# Side-chain requirements of a nanobody interface with Peptidase E

The target was Peptidase E from Flavobacterium, possibly a single domain of it: MSKRLLMGCLGLWLLTSGFSAHKFYVAIFQVDHNASKKRMEITARVFADDLNSALDKKYKTRHHLATDQETEADIADMKKYFAAHLRLTIGGQPKTLQFKSKALDGNVYVCYFSIPDVSKATPMEVENTVFTELFEDQQNMMHFQYNGTKQTLVLTGENSKGMLK

The starting binder was a nanobody (VHH): QVQLQESGGGSVQAGGSLKLSCAASGRTFSIMIMGWFRQAPGQDREFVATIFPGDVALYADSVKGRFTISRDNAKNTGYLQMNSLKPEDTAVYYCAAARNLLRPEPSYYDYWGQGTQVTVSS

Here is the predicted structure of the unmutated complex.
Amino acid sequence: MSKRLLMGCLGLWLLTSGFSAHKFYVAIFQVDHNASKKRMEITARVFADDLNSALDKKYKTRHHLATDQETEADIADMKKYFAAHLRLTIGGQPKTLQFKSKALDGNVYVCYFSIPDVSKATPMEVENTVFTELFEDQQNMMHFQYNGTKQTLVLTGENSKGMLK
Amino acid sequence: QVQLQESGGGSVQAGGSLKLSCAASGRTFSIMIMGWFRQAPGQDREFVATIFPGDVALYADSVKGRFTISRDNAKNTGYLQMNSLKPEDTAVYYCAAARNLLRPEPSYYDYWGQGTQVTVSS
């Protein structure tokens, strides 16, 4: 009996057992306009393992976010990833996300960004393609708060853009 | 300090329907992730459905198309409409809630109800 046959049977059994576990393909984004400070405040809540997987795929190296092996290079790639996949245009002007801080809440990686010098939040165009290259079923739940208004968009790979007026 | 109480369980013949309710007290239910799990005798708790803020719902493959999760934020109450019930749906059904983004494993939910029995006879 070959070792390859035993390992193959073991591997198939483990993969079959994994099919009963459901994985949520969700990320949550809070986008708040701070009128008094004239800025957008953005909080991204993503699964840490999804984030590392997305970075590994895009930048072709292993990343260790949310671990004691996390490096400045990992964070630099994370910033590039969000800049490419979360794009806001406010008053017709494409905006640059400024990374502020990060935190770990269980297995959720929480990233804080801002956009300075935003006196008026609308009109706003948003494009969110975070993790849509990894998961066909990815749902990016975006909660906006501006001018006393709350609005939710669910953006996906097939519908990745929204407009707020 | 959220307390959850399930109701609406009972016995039904295969092909029948039941609607479970989950009444919440304490914090506002609308800002929480709410889910339903079930446990058959001798089995681990199994994910059934989850509803997120903004009313986005996800389902276990075994219940898709038959079960619908919903909530009424004004009443702080969640629901599970169960249609086309099968004997393998027989279990104690638990309501659960969480504040954070999560996986469908029970360990990610912070608050749990006491459970309500659902029995589906052939």

The site lay mainly on target strands, where the nonpolar V26, I28, F47, V108 and M141 sat alongside R45, D105 and H143. A loop supplied H22, K23 and F24, and a helix supplied D49. The nanobody met this surface chiefly through CDR2 and CDR3, with some help from its framework. Residues are numbered sequentially along each chain, not by an antibody scheme.

All structures and binding outcomes described here were computed, and none was measured. Each design was made from, and compared with, the best one so far, termed the working design.

## The charged edge of CDR3

With R103→K, the binder was predicted to hold the target more loosely. Binder R103 had lain against target F47 and formed salt bridges with target D49 and D50, whereas the lysine variant could not be placed with confidence. Lysine keeps the positive charge but lacks the flat guanidinium group, which can rest on an aromatic ring while donating several hydrogen bonds. Charge alone therefore appeared insufficient.

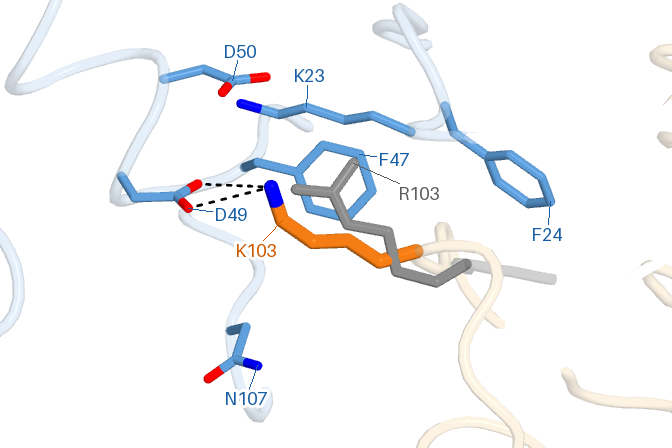
R103→K near target F47, D49 and D50, with the old side chain in gray, the new one in orange and target residues in blue. The close-ups each come from a single predicted structure, whose polar contacts are dashed; the text goes by what most predictions agree on, which may be fewer bonds.

When R103→Y was introduced, the predicted effect on binding was an impairment. No reliable pose emerged. Tyrosine offers a flat surface that might suit target F47, but it cannot form salt bridges with the aspartates, suggesting that packing alone was also insufficient.

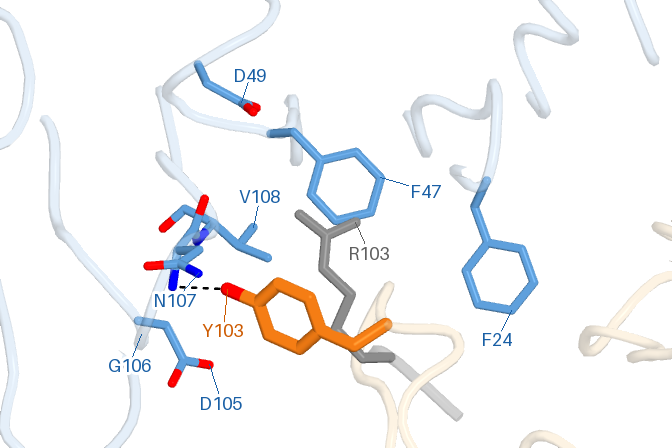
R103→Y with target F24, F47, D49 and N107.

As far as modelled binding went, R103→E was detrimental. This variant also lacked a dependable pose. Glutamate would bring a negative charge toward target D49 and D50, probably replacing attraction with repulsion. Together, the three substitutions suggested that the position needed both the charge and the shape of arginine, and R103 was retained.

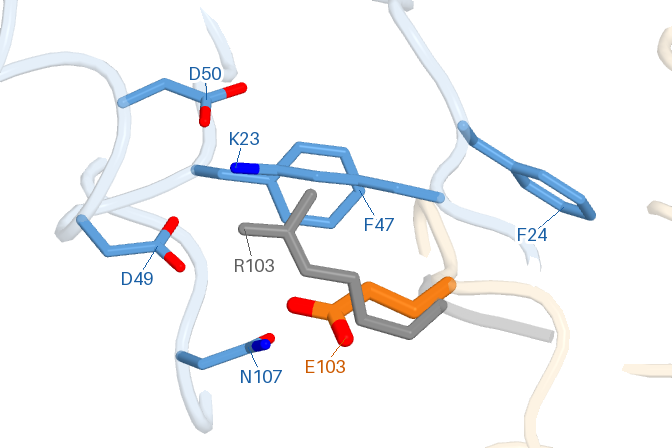
R103→E laid onto the earlier design's pose, beside target F47, D49 and D50.

## CDR1 and the base of CDR3

Predicted binding after F29→S was stronger. Neither phenylalanine nor serine at this CDR1 position made a steady contact with the target, so the contacts did not explain the gain. Exchanging a bulky ring for a small polar group may have altered how the loop settled. The substitution was carried forward in the new working design.

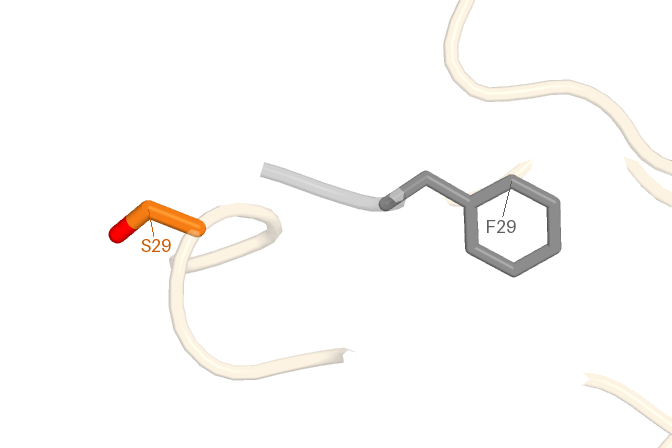
F29→S, with the old binder laid onto the new pose and no target residue close enough to be drawn.

The R99→F change hurt computed binding severely. Binder R99, at the base of CDR3, had no persistent target contact, and the variant's placement was uncertain, leaving no direct explanation. The arginine may have helped to shape the loop that presents binder N100 and L101, a role that an uncharged ring might not fill. R99 was kept.

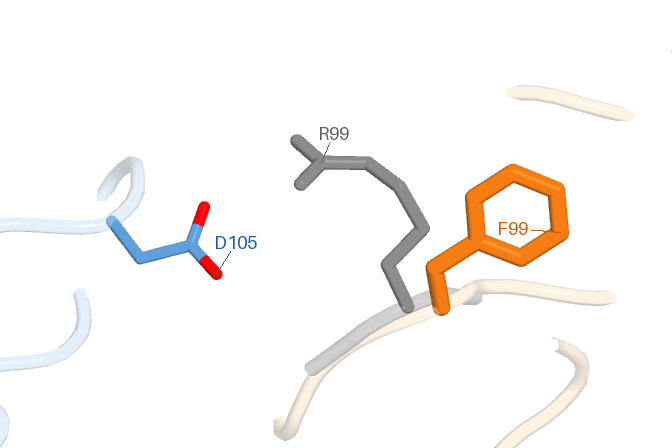
R99→F with target D105.

## The hydrophobic face and its rim

In the F52→P mutant, predicted binding was greatly diminished. Binder F52 in CDR2 had spanned target F24, V26 and M141, and the proline variant yielded no trustworthy complex. Proline is too short to cover the same nonpolar patch and also constrains the backbone, so either effect could have contributed. The substitution was discarded.

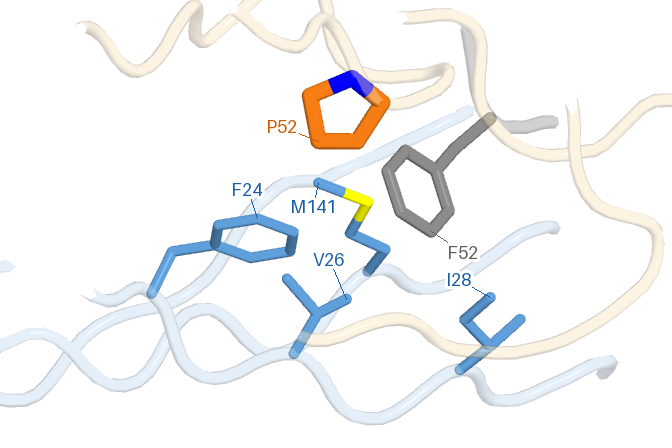
F52→P with target F24, V26, I28 and M141.

Carrying L101→E, the binder was expected to bind far more loosely. Binder L101 in CDR3 had nestled among target V26, I28, V46, F47 and V108, and with glutamate the binding geometry was unresolved. Burying a carboxylate among these side chains would strip it of water with little compensation, which probably explained the loss. Leucine remained.

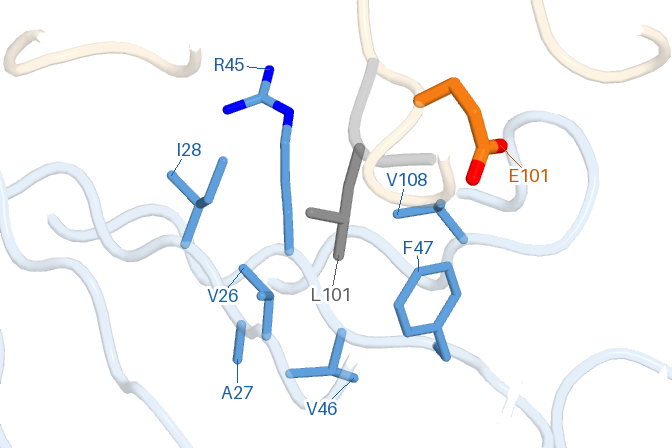
L101→E laid onto the earlier design's pose, among target V26, I28, V46, F47 and V108.

When V56→L, L58→S and E105→H were introduced together, the prediction was a large impairment. In CDR2, binder V56 had rested on target M141 and V154, and binder L58 on target F24, while binder E105 in CDR3 had no steady contact. The variant gave no convincing pose. Serine would remove nonpolar cover from F24, and leucine might crowd M141, but the loss could not be assigned to any one substitution. None was retained.

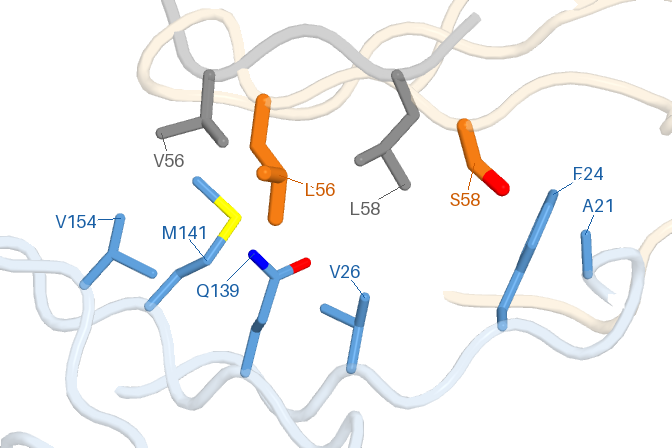
V56→L and L58→S with target F24, V26, M141 and V154.

For computed binding, M32→I was strongly detrimental. Binder M32 in CDR1 had leaned against target R45, and the isoleucine variant could not be positioned reliably. Both residues are nonpolar, so shape was the likelier cause: isoleucine branches next to the backbone and reaches less far than methionine. The working design stayed as it was.

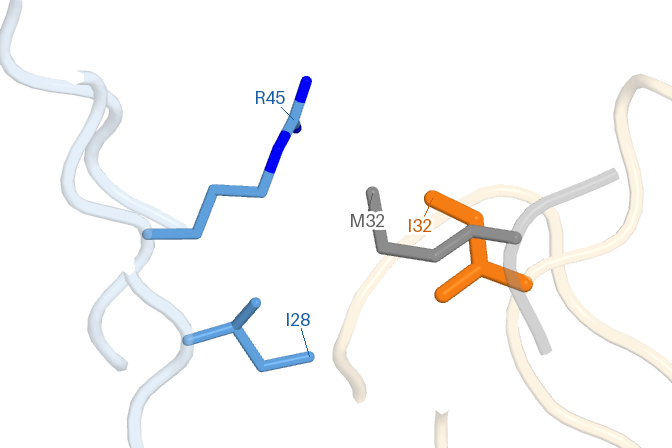
M32→I with target I28 and R45.

Modelled binding after Y108→V was much weaker. In the working design, binder Y108 in CDR3 had only grazed target F47 and N107, and the valine variant had no well-defined pose. Such light contacts hardly accounted for so large a loss. The aromatic ring may also have braced CDR3 in a way that a small branched side chain could not, and it was kept.

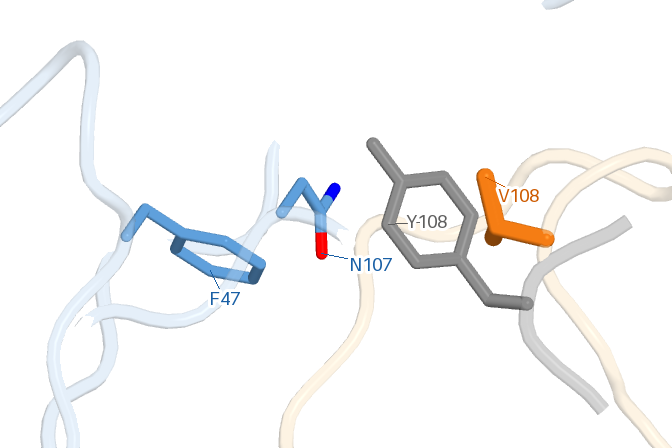
Y108→V with target F47 and N107.

## CDR2 and the surroundings of target F24 and I28

The combination of F52→R, V56→S and P104→Y hurt predicted binding badly. Binder F52 and V56 had covered the nonpolar surface around target M141, and binder P104 in CDR3 had sat against target F24. No credible arrangement was found for the variant. The set placed charged and polar groups on a hydrophobic patch while exchanging a compact, rigid residue for a bulky one. These effects could not be separated, and all three substitutions were dropped.

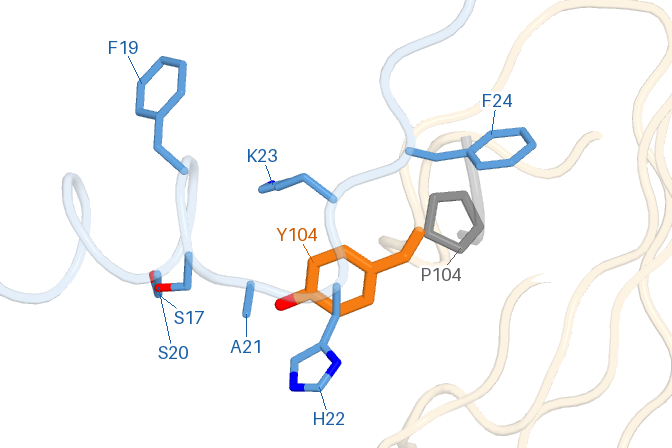
P104→Y with target F19, A21, H22, K23 and F24.

In the F52→W mutant, computed binding was sharply diminished. The fit of phenylalanine against target F24, V26 and M141 gave way to an uncertain pose. Tryptophan preserves aromatic character, so its larger ring system may simply not have fitted the available space. Phenylalanine was retained.

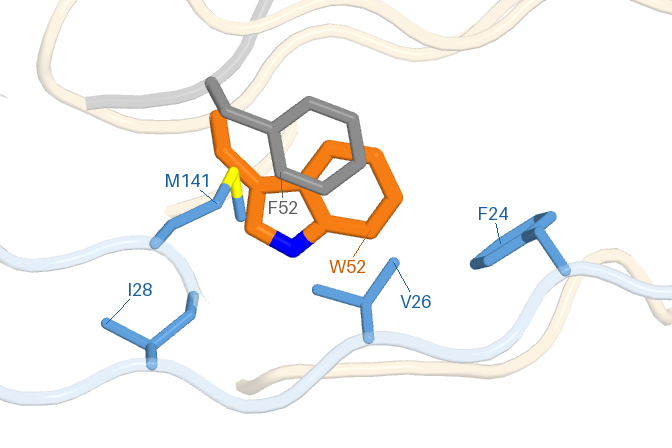
F52→W with target F24, V26, I28 and M141.

With P53→W, R99→L and E105→T, the binder was predicted to hold the target much more loosely. Binder P53 in CDR2 had touched target I28 and H143 and formed a backbone hydrogen bond to H143, whereas binder R99 and E105 had no lasting contacts. The variant could not be placed securely. Tryptophan may have distorted the CDR2 turn, but replacing R99 alone, with phenylalanine, had already been costly, so the cause remained open. The set was not carried forward.

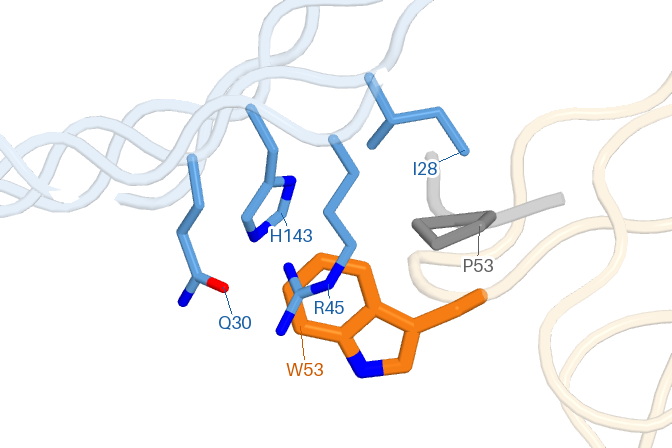
P53→W with target I28, Q30, R45 and H143.

When F52→H was introduced, the predicted result was a severe impairment. Again, no dependable pose replaced the one in which binder F52 met target F24, V26 and M141. Histidine is aromatic but smaller and more polar. Taken with proline and tryptophan, it suggested that this patch required a nonpolar ring of about the size of phenylalanine, which stayed in place.

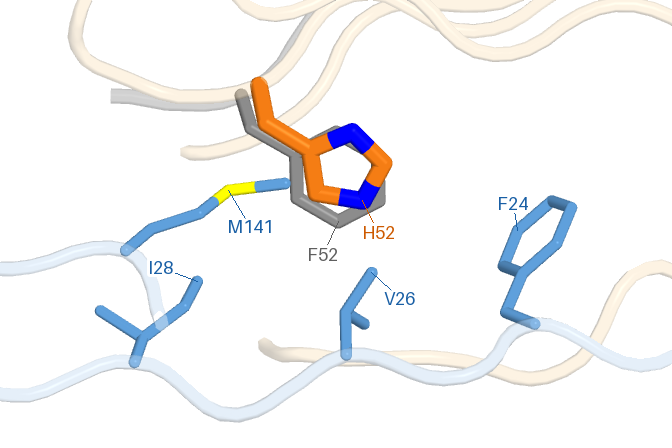
F52→H with target F24, V26, I28 and M141.

As far as predicted binding was concerned, M32→F, L58→I and L102→P together were highly beneficial. Binder F32 kept methionine's contact with target R45 and also reached target I28. Binder I58 lay on target F24 as leucine had, and binder P102, like the leucine before it, only brushed target F24 and F47. The phenyl ring may have supplied reach that isoleucine lacked at position 32, and proline may have stiffened CDR3, but no design isolated any of the three.

The gain came despite the loss of binder N100's hydrogen bond to the backbone of target D105, binder L101's contact with target V46, and binder R103's salt bridge with target D50. All three substitutions entered the working design.

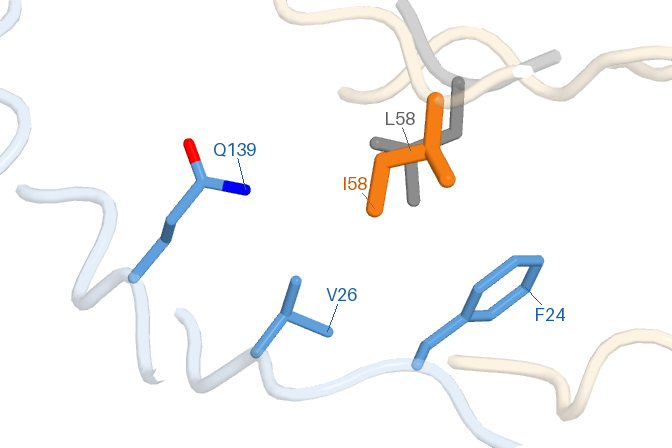
L58→I with target F24, V26 and Q139.

## The resulting complex

The best design overall carried F29→S, M32→F, L58→I and L102→P: QVQLQESGGGSVQAGGSLKLSCAASGRTSSIFIMGWFRQAPGQDREFVATIFPGDVAIYADSVKGRFTISRDNAKNTGYLQMNSLKPEDTAVYYCAAARNLPRPEPSYYDYWGQGTQVTVSS

It was predicted to bind far better than the starting nanobody, although its modelled interface was only moderately confident. Binder N100 still formed hydrogen bonds with target R45 and D105. Binder R103 kept its salt bridge with target D49 but lay close to the like charge of target K23.

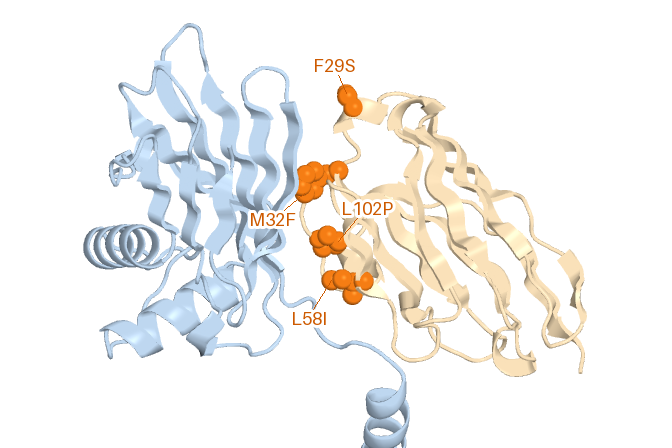
The whole final complex, with the target in pale blue, the binder in pale orange and side chains that differ from the start as orange spheres.

## What the target wants from a binder

The predictions favored a closely fitted hydrophobic centre: phenylalanine at binder position 52 against target F24, V26 and M141, and leucine at 101 among target V26, I28, F47 and V108. At the edge they favored arginine at 103, able both to lie on target F47 and to pair with target D49. Binder P53, V56, N100 and P104 completed the modelled interface, although none was varied alone.

Around this centre, the predictions favored binder F32, I58 and P102 as a set, together with serine at 29. They also favored keeping binder R99 and Y108, despite their scant direct contact with the target. They disfavored a carboxylate at 101 or 103, isoleucine at 32, and even seemingly conservative replacements such as lysine at 103 or another aromatic ring at 52.